Let's begin with the surface the binder covered on transcription elongation factor GreA from Clostridia: a helical stretch rich in charged side chains, next to strands and loops bearing hydrophobic ones.

Here is the target: MAKKAYELTYSGLNELHAELEERKTKIAAEIAERLKQAREFGDISENSEFEEATQAKVDNEIRIHEIETILKNATVIEEKRVSKTRVSLGGQVSLRDEETGEEETYLIVGIQEEDIFNGKLSNESPVGSTLIGKQKGQVVEVKTPSGMLKYKIMDISLPKGVHNNDN

And here is the starting design, an 84-residue minibinder: MSPEERRRRMRRILRAIERLVEEIERLPETEEERREAREAERLRRKGEAVLAFSGGVLAKDLEDLRRAFYEVRRILRRFRRRRR

The predicted pose of the binder on its target:
């Protein structure tokens, strides 16, 4: 509500504008064609392609509205100096899944820039907020439908796309 | 939709992905099928990360999980067609 600022970097702003344009033009047209083909060839009631296309349309419209709201209320900020020793907004963290041993690296971003599939984790999510201020070697626990997951912080670094603010 | 309701829907989708991946993992017979099964497991793990790390605030997170489910379901359909 009033406490949440829609703070974006110029890079984040540009990415949202590009996504909005793509969703309003290219993606909307692709979904419309999928729906047309599903109606023309098959019975609407029977096929998963119609189900998927209908859901994709709803999801696209919801996301378009979401992006428009973000952009309407956004404040552009400059990137801040990031810590190399504690997890912080704008920093990068490597997490090891303690059950599988697999490691993933995430850039810590504001909630509006979250893109977990592409390695961007919000500092405002329940897990992300727990990570803020933590150091290498600490473990966080997350409850999932498949059980409790444990992630160990393996490294904290500066991302390649962020200017070195040291000195 | 509230963040809690969105997370609840995301949990249901992840469980569906898990069931499909379990079925996929019992089927591979060729190297291409093993690659597809690894992709399905990769999608399950990405979906697990989304559920684990998402606050449920963004509709995009639910969309990403749904797309992951559809892709895993397509992989399973390809396996089933080949078994016929």
């Amino acid at each position: 509500m009033a406490k949440k600022a829609y703070e974006l970097t110029y890079s984040g702003l540009n990415e949202l504008h590009a996504e909005l344009e793509e969703r309003k033009t290219k993606i909307a047209a692709e979904i419309a064609e999928r729906l047309k083909q599903a109606r023309e060839f098959g019975d609407i009631s029977e096929n998963s392609e119609f189900e998927e296309a209908t859901q994709a349309k709803v999801d696209n419209e919801i996301r378009i509205h979401e992006i428009e709201t973000i952009l309407k209320n956004a404040t552009v900020i400059e990137e801040k100096r990031v810590s190399k020793t504690r997890v912080s907004l704008g920093g990068q963290v490597s997490l090891r899944d303690e059950e599988t041993g697999e490691e993933e690296t995430y850039l810590i971003v504001g909630i509006q820039e979250e893109d977990i599939f592409n390695g961007k984790l919000s500092n405002e999510s329940p897990v992300g907020s727990t990570l803020i201020g933590k150091q290498k070697g600490q473990v966080v626990e997350v409850k999932t439908p498949s059980g409790m997951l444990k992630y160990k912080i393996m490294d904290i670094s500066l991302p390649k796309g962020v200017h070195n603010n040291d000195n | 939709m509230s963040p809690e309701e969105r997370r609840r829907r995301m949990r249901r989708i992840l469980r569906a992905i898990e069931r499909l991946v379990e079925e996929i993992e019992r089927l591979p017979e060729t190297e291409e099928e093993r690659r597809e099964a690894r992709e399905a497991e990769r999608l399950r793990r990405k979906g697990e990360a989304v559920l684990a790390f998402s606050g449920g605030v963004l509709a995009k997170d639910l969309e990403d999980l749904r797309r992951a489910f559809y892709e895993v379901r397509r992989i399973l359909r390809r396996f089933r067609r080949r078994r016929r």

However plausible they seem, the structures and binding effects I'll describe were computed, not measured. Each trial mutated the best binder so far, the parent sequence, and its mutations were kept only if it ranked better.

## Trial 1: Three side chains

We start with p.Phe53Tyr, p.Tyr70Asn and p.Arg73Tyr. In helix 2, Phe53 nestled among the target's Tyr106, Ile116, Leu121, Val127 and Tyr151. In helix 3, Tyr70 touched target Glu52, while Arg73 formed salt bridges with target Glu51 and Glu52. Predicted binding was far weaker, with no reliable pose. Burying a hydroxyl and losing a charge may both have hurt.

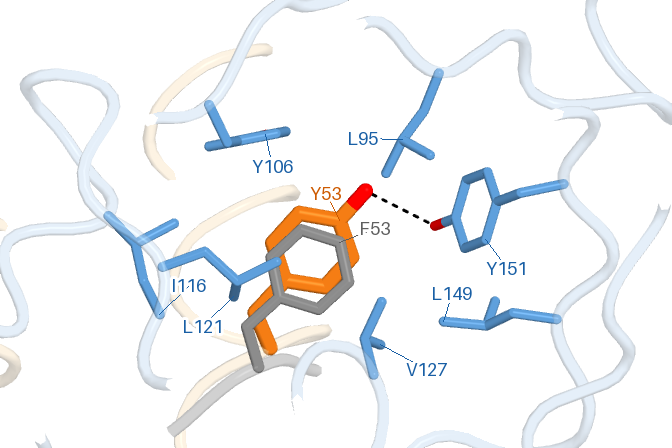
Here is p.Phe53Tyr near target Tyr106 and Tyr151, with the old side chain gray, the new orange and target residues blue. Throughout, dashed lines are the polar contacts of just the one model drawn; some don't hold up in repeat predictions, and the text doesn't count them.

## Trial 2: Exchanging hydrophobic residues

Next came p.Leu14Phe, p.Leu43Arg and p.Phe53Met. Leu14 had no steady target contact, Leu43 grazed target Phe117, and Phe53 occupied that hydrophobic pocket. The variant ranked far worse and could not be placed confidently. Perhaps flexible methionine replaced the ring poorly, though it wasn't tested alone.

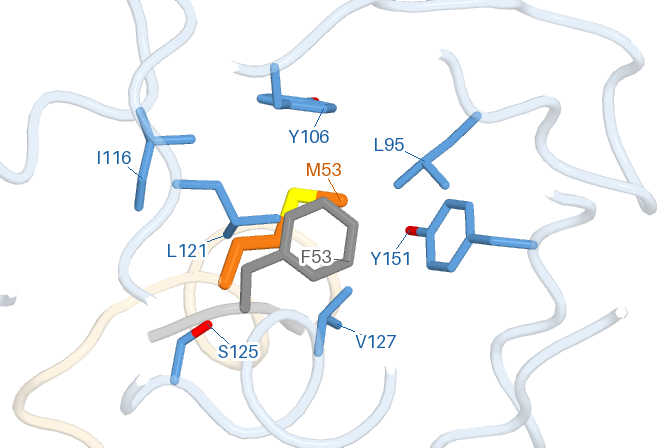
This is p.Phe53Met among target Tyr106, Leu121 and Val127.

## Trial 3: Two charges and a loop

This trial combined p.Arg45Gln, p.Ser54Pro and p.Glu63Asp. Arg45 had paired with target Glu102 and Glu63 with target Arg23, while the loop's Ser54 brushed target Glu114 and Ile116. The predicted effect was strongly negative. With the pose uncertain, I can only suspect disrupted salt bridges or a strained loop.

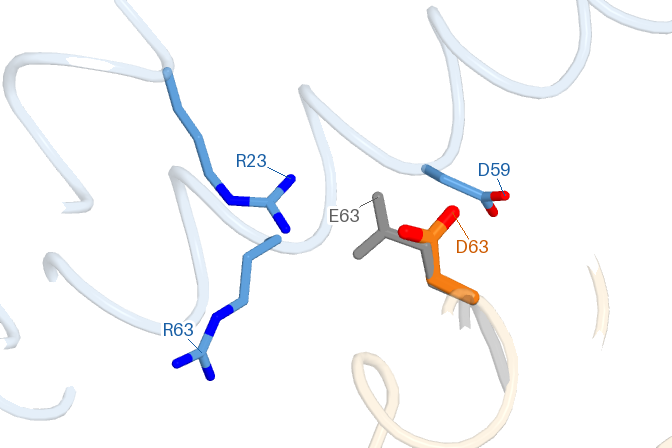
Overlaid on the parent's pose, p.Glu63Asp appears beside target Arg23.

## Trial 4: Rings around the loop

Now consider p.Ser54His, p.Leu58His and p.Asp61Phe. Ser54 made only glancing contact, Leu58 rested against target Glu66, and Asp61 sat near the like-charged target Glu114. Together they were predicted to be very damaging. No dependable pose emerged; three rings may have crowded the loop region.

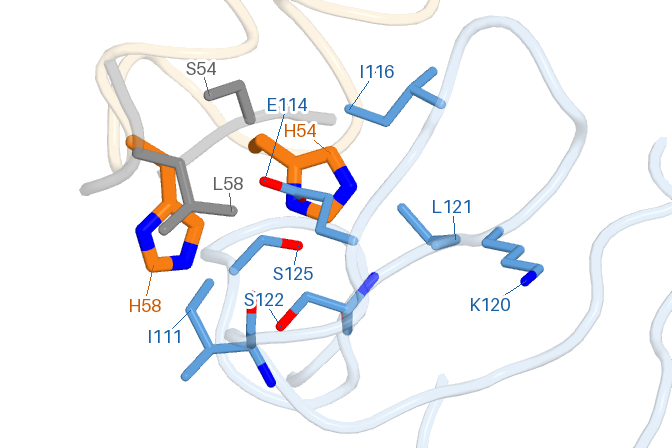
On the parent's pose, p.Ser54His and p.Leu58His appear with target Ile111 and Glu114.

## Trial 5: Beside a target phenylalanine

With p.Leu43Met and p.Asp64Glu, both original residues bordered target Phe117, and Asp64 also lay near target Asp115. Predicted binding fell sharply, leaving the new contacts unclear. Glutamate kept the negative charge while adding length, possibly an awkward combination beside another acid.

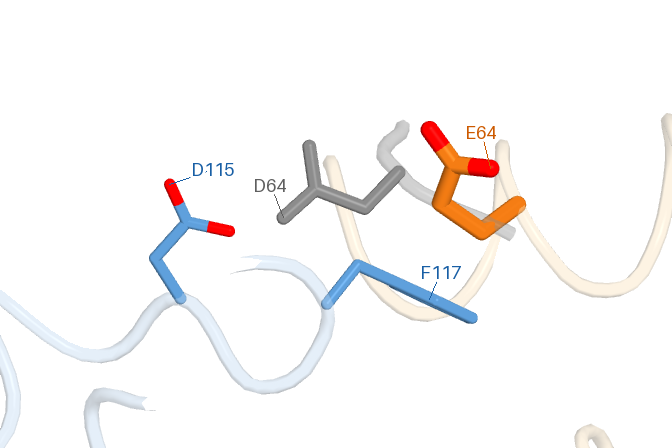
We see p.Asp64Glu beside target Asp115 and Phe117.

## Trial 6: Two glutamates and a valine

Then came p.Glu48Trp, p.Val57Ile and p.Glu63Gly. Glu48 lacked a steady partner, Val57 touched target Ile111, and Glu63 bridged to target Arg23. This variant ranked worse, and its placement was uncertain. Glycine cannot make that salt bridge, which may have contributed.

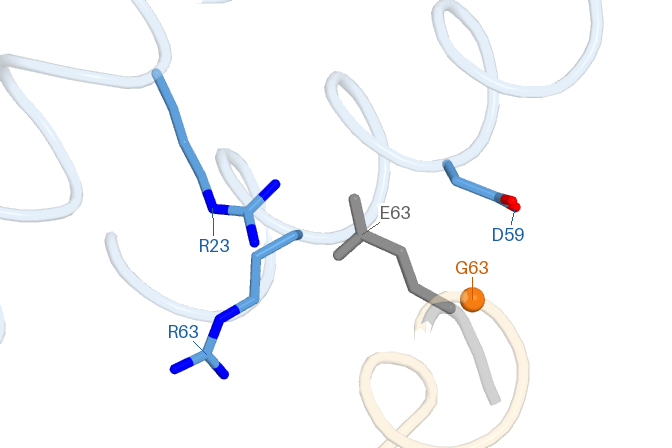
This view shows p.Glu63Gly near target Arg23 and Asp59.

## Trial 7: A lysine in helix 2

The single mutation p.Lys46Met replaced a lysine that lay against target Phe117 and hydrogen-bonded to its backbone. It was predicted to be highly damaging, and gave no trustworthy pose. Methionine resembles lysine's greasy stem, so the charged tip probably mattered on this acidic surface.

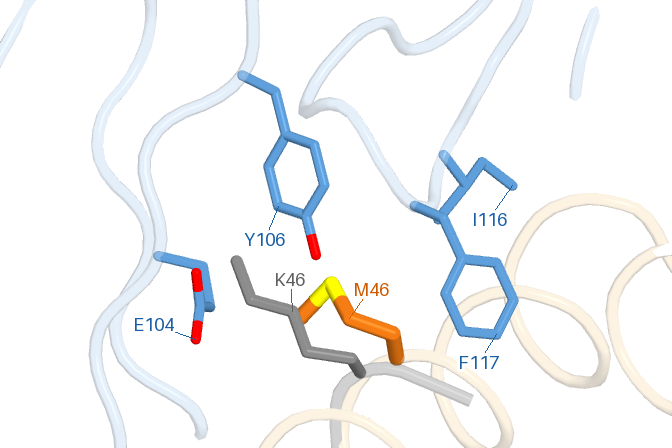
Target Glu104 and Phe117 are drawn around p.Lys46Met.

## Trial 8: Three acidic positions

Next were p.Glu18Arg, p.Asp61Pro and p.Asp64Glu. Glu18, in helix 1, made no lasting contact, while the aspartates faced target Glu114 and Asp115. Predicted binding was much weaker and the geometry unresolved. Proline might have disturbed helix 3, and the longer acid at position 64 was again a suspect.

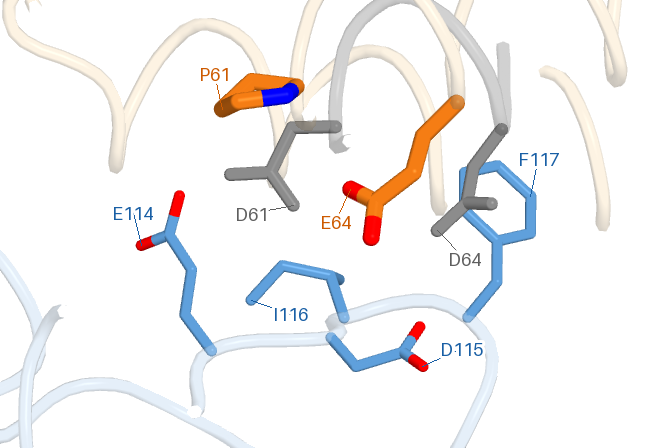
Here p.Asp61Pro and p.Asp64Glu appear with target Glu114 through Phe117.

## Trial 9: Position 53 alone

What about p.Phe53Asn by itself, replacing the ring in the target's hydrophobic pocket? It ranked far worse, without a convincing pose. A small polar amide presumably could neither fill that space nor repay the cost of shedding water.

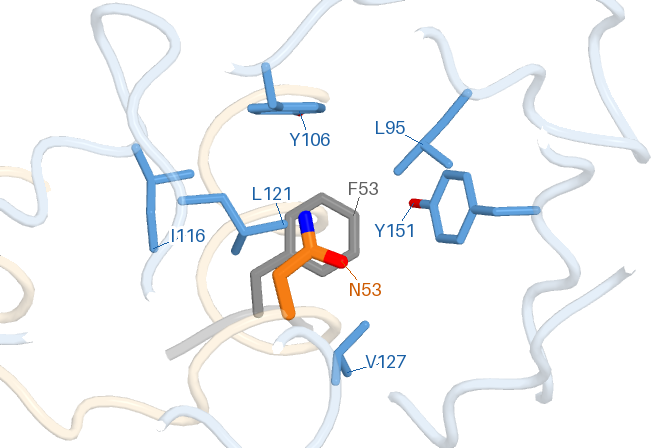
Overlaid on the parent's pose, p.Phe53Asn sits among target Tyr106, Ile116 and Tyr151.

## Trial 10: A charge reversal and a ring

Here p.Lys46Glu accompanied p.Leu58Tyr, altering the residues against target Phe117 and Glu66, respectively. The predicted effect was heavily negative. Contacts couldn't be assigned, but the reversed charge may have been repelled by target acids, consistent with a role for lysine's tip.

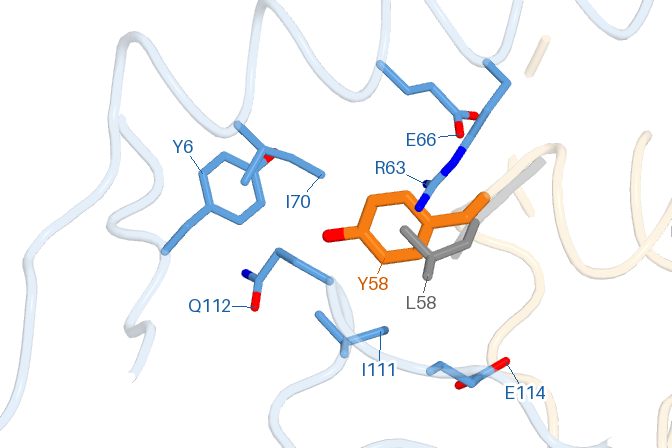
This is p.Leu58Tyr near target Glu66 and Gln112.

## Trial 11: Across two helices

Now take p.Ala52Leu, p.Asp61His and p.Tyr70Thr. Ala52 skimmed target Val127 and Thr144, Asp61 neighbored target Glu114, and Tyr70 leaned on target Glu52. Predicted binding was weaker, with a doubtful pose. Losing the ring's broad packing surface is one possible cause.

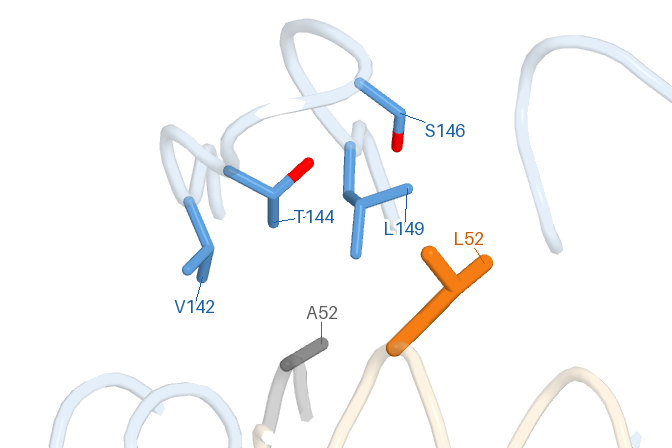
We see p.Ala52Leu beside target Thr144 and Leu149.

## Trial 12: One smaller, one larger

The pair p.Ser54Ala and p.Tyr70Trp changed the lightly engaged loop serine and the ring against target Glu52. It ranked far below the parent sequence, and no clear arrangement emerged. Tryptophan may have been too bulky, or serine's hydroxyl may have supported the loop.

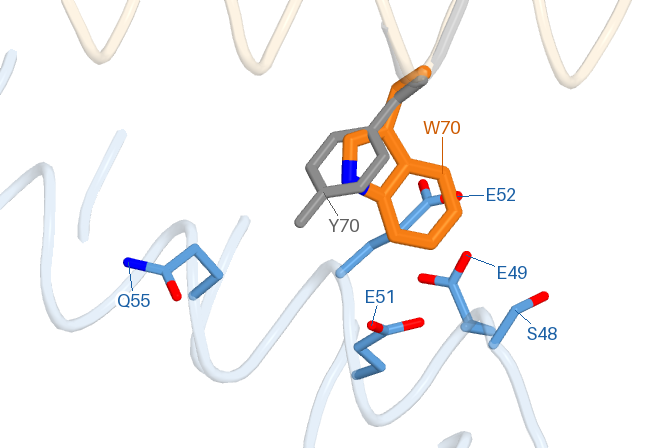
On the parent's pose, p.Tyr70Trp appears with target Glu51, Glu52 and Gln55.

## Trial 13: Three alanines

Next came p.Ala52Glu, p.Ala59Leu and p.Ala68Leu. Ala52 scarcely reached the target, Ala59's backbone hydrogen-bonded to target Glu66, and Ala68 met target Phe117. The set was predicted to be severely damaging. Lacking a reliable pose, I can only suggest that larger side chains obstructed close approach.

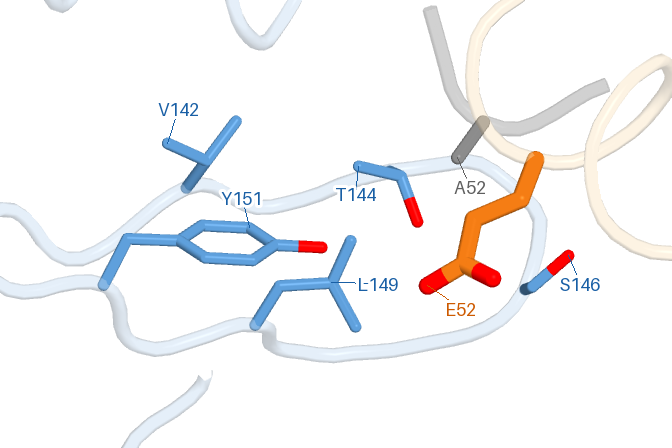
This view shows p.Ala52Glu near target Thr144 and Tyr151.

## Trial 14: Position 63 alone

With p.Glu63Tyr, a ring replaced the acid that paired with target Arg23 and touched target Asp59. Predicted binding weakened greatly, and the placement was unsure. Losing the salt bridge seems a likely reason, in keeping with the earlier aspartate and glycine variants.

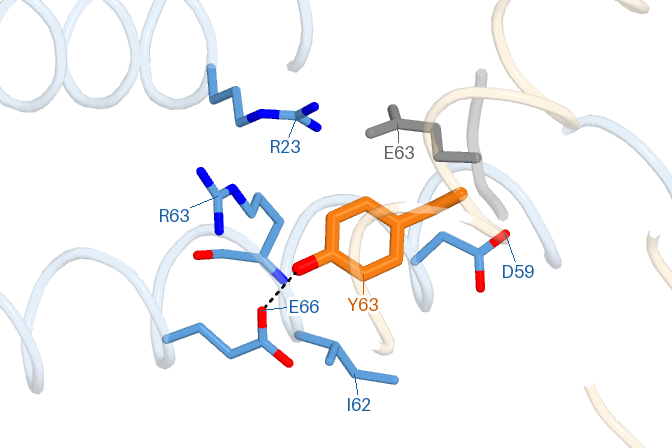
Target Arg23, Asp59 and Arg63 surround p.Glu63Tyr.

## Trial 15: Position 73 alone

The mutation p.Arg73Leu replaced the arginine bridging to target Glu51 and Glu52. It ranked far worse, so the starting design remained the parent sequence. The contacts were unresolved, but leucine presumably offered those acids little in place of a positive charge.

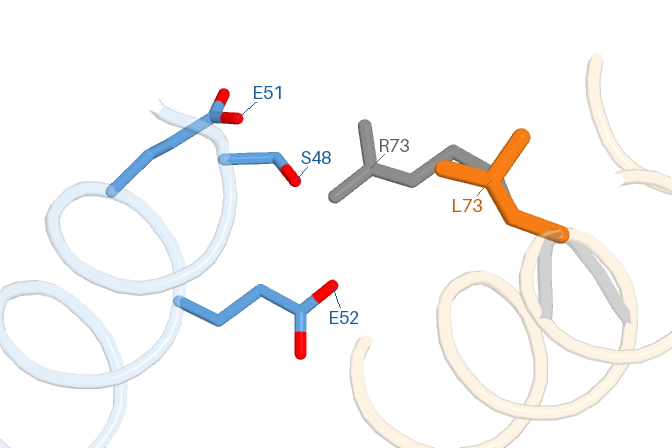
Overlaid on the parent's pose, p.Arg73Leu appears beside target Glu51 and Glu52.

## Trial 16: The start of helix 3

Then p.Ala59Gly removed a methyl group from the residue whose backbone bonded to target Glu66. This was predicted to be advantageous and entered the parent sequence.

That bond persisted. The binder's Leu58 gained packing against target Gln112, and Lys60 against target Asp115, although Lys60 also approached the like-charged target Arg23 and Lys46 lost its hydrogen bond to target Phe117. Glycine may have let the neighboring loop settle closer.

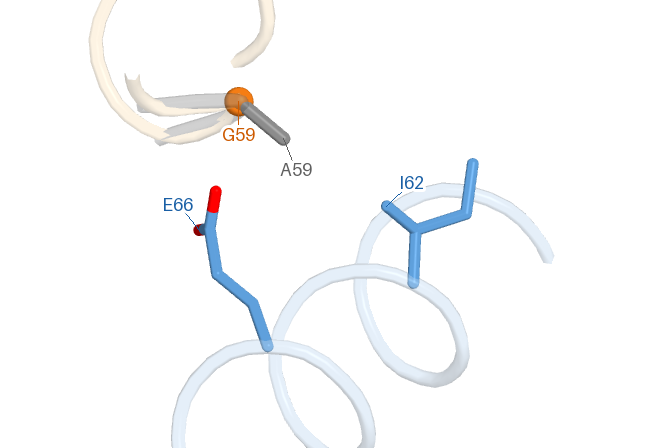
Here is p.Ala59Gly near target Ile62 and Glu66.

## Trial 17: Along helix 3

Now consider p.Arg66His and p.Tyr70Phe. Arg66 touched target Gln55 and formed a salt bridge with target Asp59; Tyr70 by now lay against target Glu52 and Gln55. Predicted binding was stronger, and both mutations were kept.

His66 hydrogen-bonded to target Gln55 and Asp59, while Phe70 extended its packing to target Glu51. Elsewhere, Leu43 settled against target Phe117, and Arg73 lost its bridge to target Glu52. A closer fit may have outweighed the lost charge pairs, though neither mutation can be credited alone.

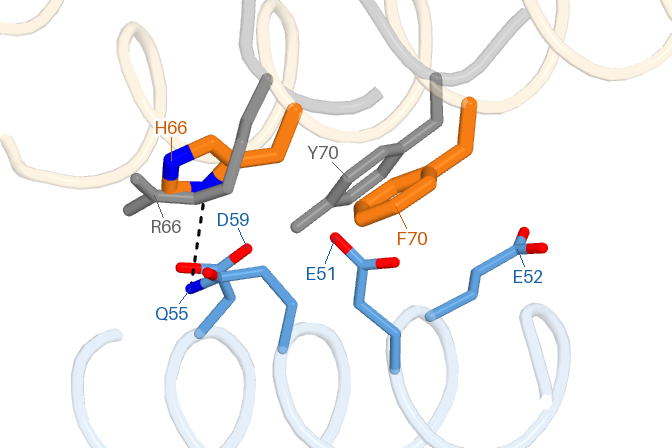
We see p.Arg66His and p.Tyr70Phe with target Glu51, Glu52, Gln55 and Asp59.

## Trial 18: In and beyond the loop

This trial joined p.Gly55Ala, p.Leu58Thr and p.Asp64Ser. Gly55 grazed target Glu114, Leu58 contacted target Glu66 and Gln112, and Asp64 lay on target Phe117 near target Asp115. The predicted effect was positive, and all three were retained.

Ala55 made a backbone hydrogen bond to target Glu114 and touched target Ser125. Thr58 kept only target Gln112, and Ser64 hydrogen-bonded to target Asp115. Binder Arg6 also gained a salt bridge with target Glu66. Trading repulsion for a hydrogen bond plausibly helped, but that change wasn't isolated.

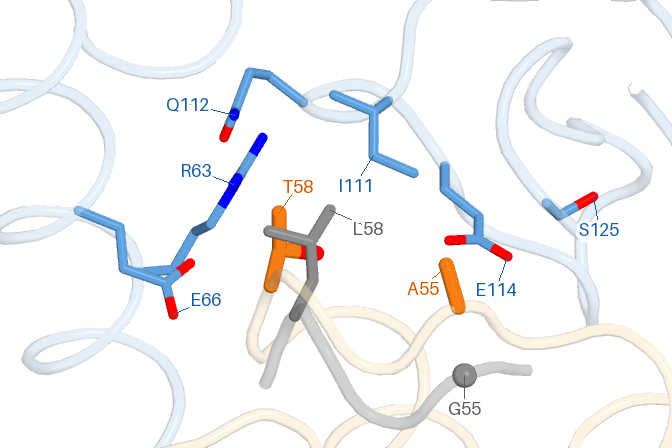
Here p.Gly55Ala and p.Leu58Thr appear with target Gln112, Glu114 and Ser125.

## What this target wants

That gave the best design, which ranked far better than the start and carried p.Gly55Ala, p.Leu58Thr, p.Ala59Gly, p.Asp64Ser, p.Arg66His and p.Tyr70Phe.

Here is its sequence: MSPEERRRRMRRILRAIERLVEEIERLPETEEERREAREAERLRRKGEAVLAFSAGVTGKDLESLHRAFFEVRRILRRFRRRRR

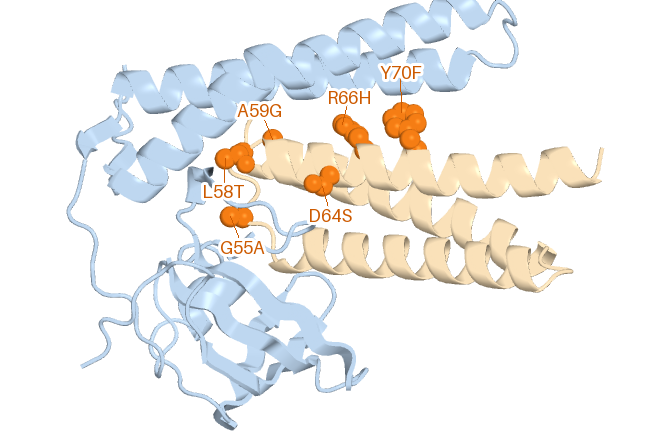
The whole complex shows the target in pale blue, the binder in pale orange and its mutated side chains as orange spheres.

So, the predictions favor a binder with Phe53 in the hydrophobic pocket, and Leu43, Lys46, Val50 and Ala68 around target Phe117. They favor complementary charges, with Glu63 facing target Arg23, and Lys46, Arg73 and Arg74 facing target acids. They also favor glycine at binder position 59 and, as groups, His66 with Phe70, and compact Ala55, Thr58 and Ser64.

They argue against a polar residue at binder position 53 and against removing the charges at 46, 63 or 73. More tentatively, since those mutations came in combinations, they discourage bulky additions around the loop and an acid facing target Asp115.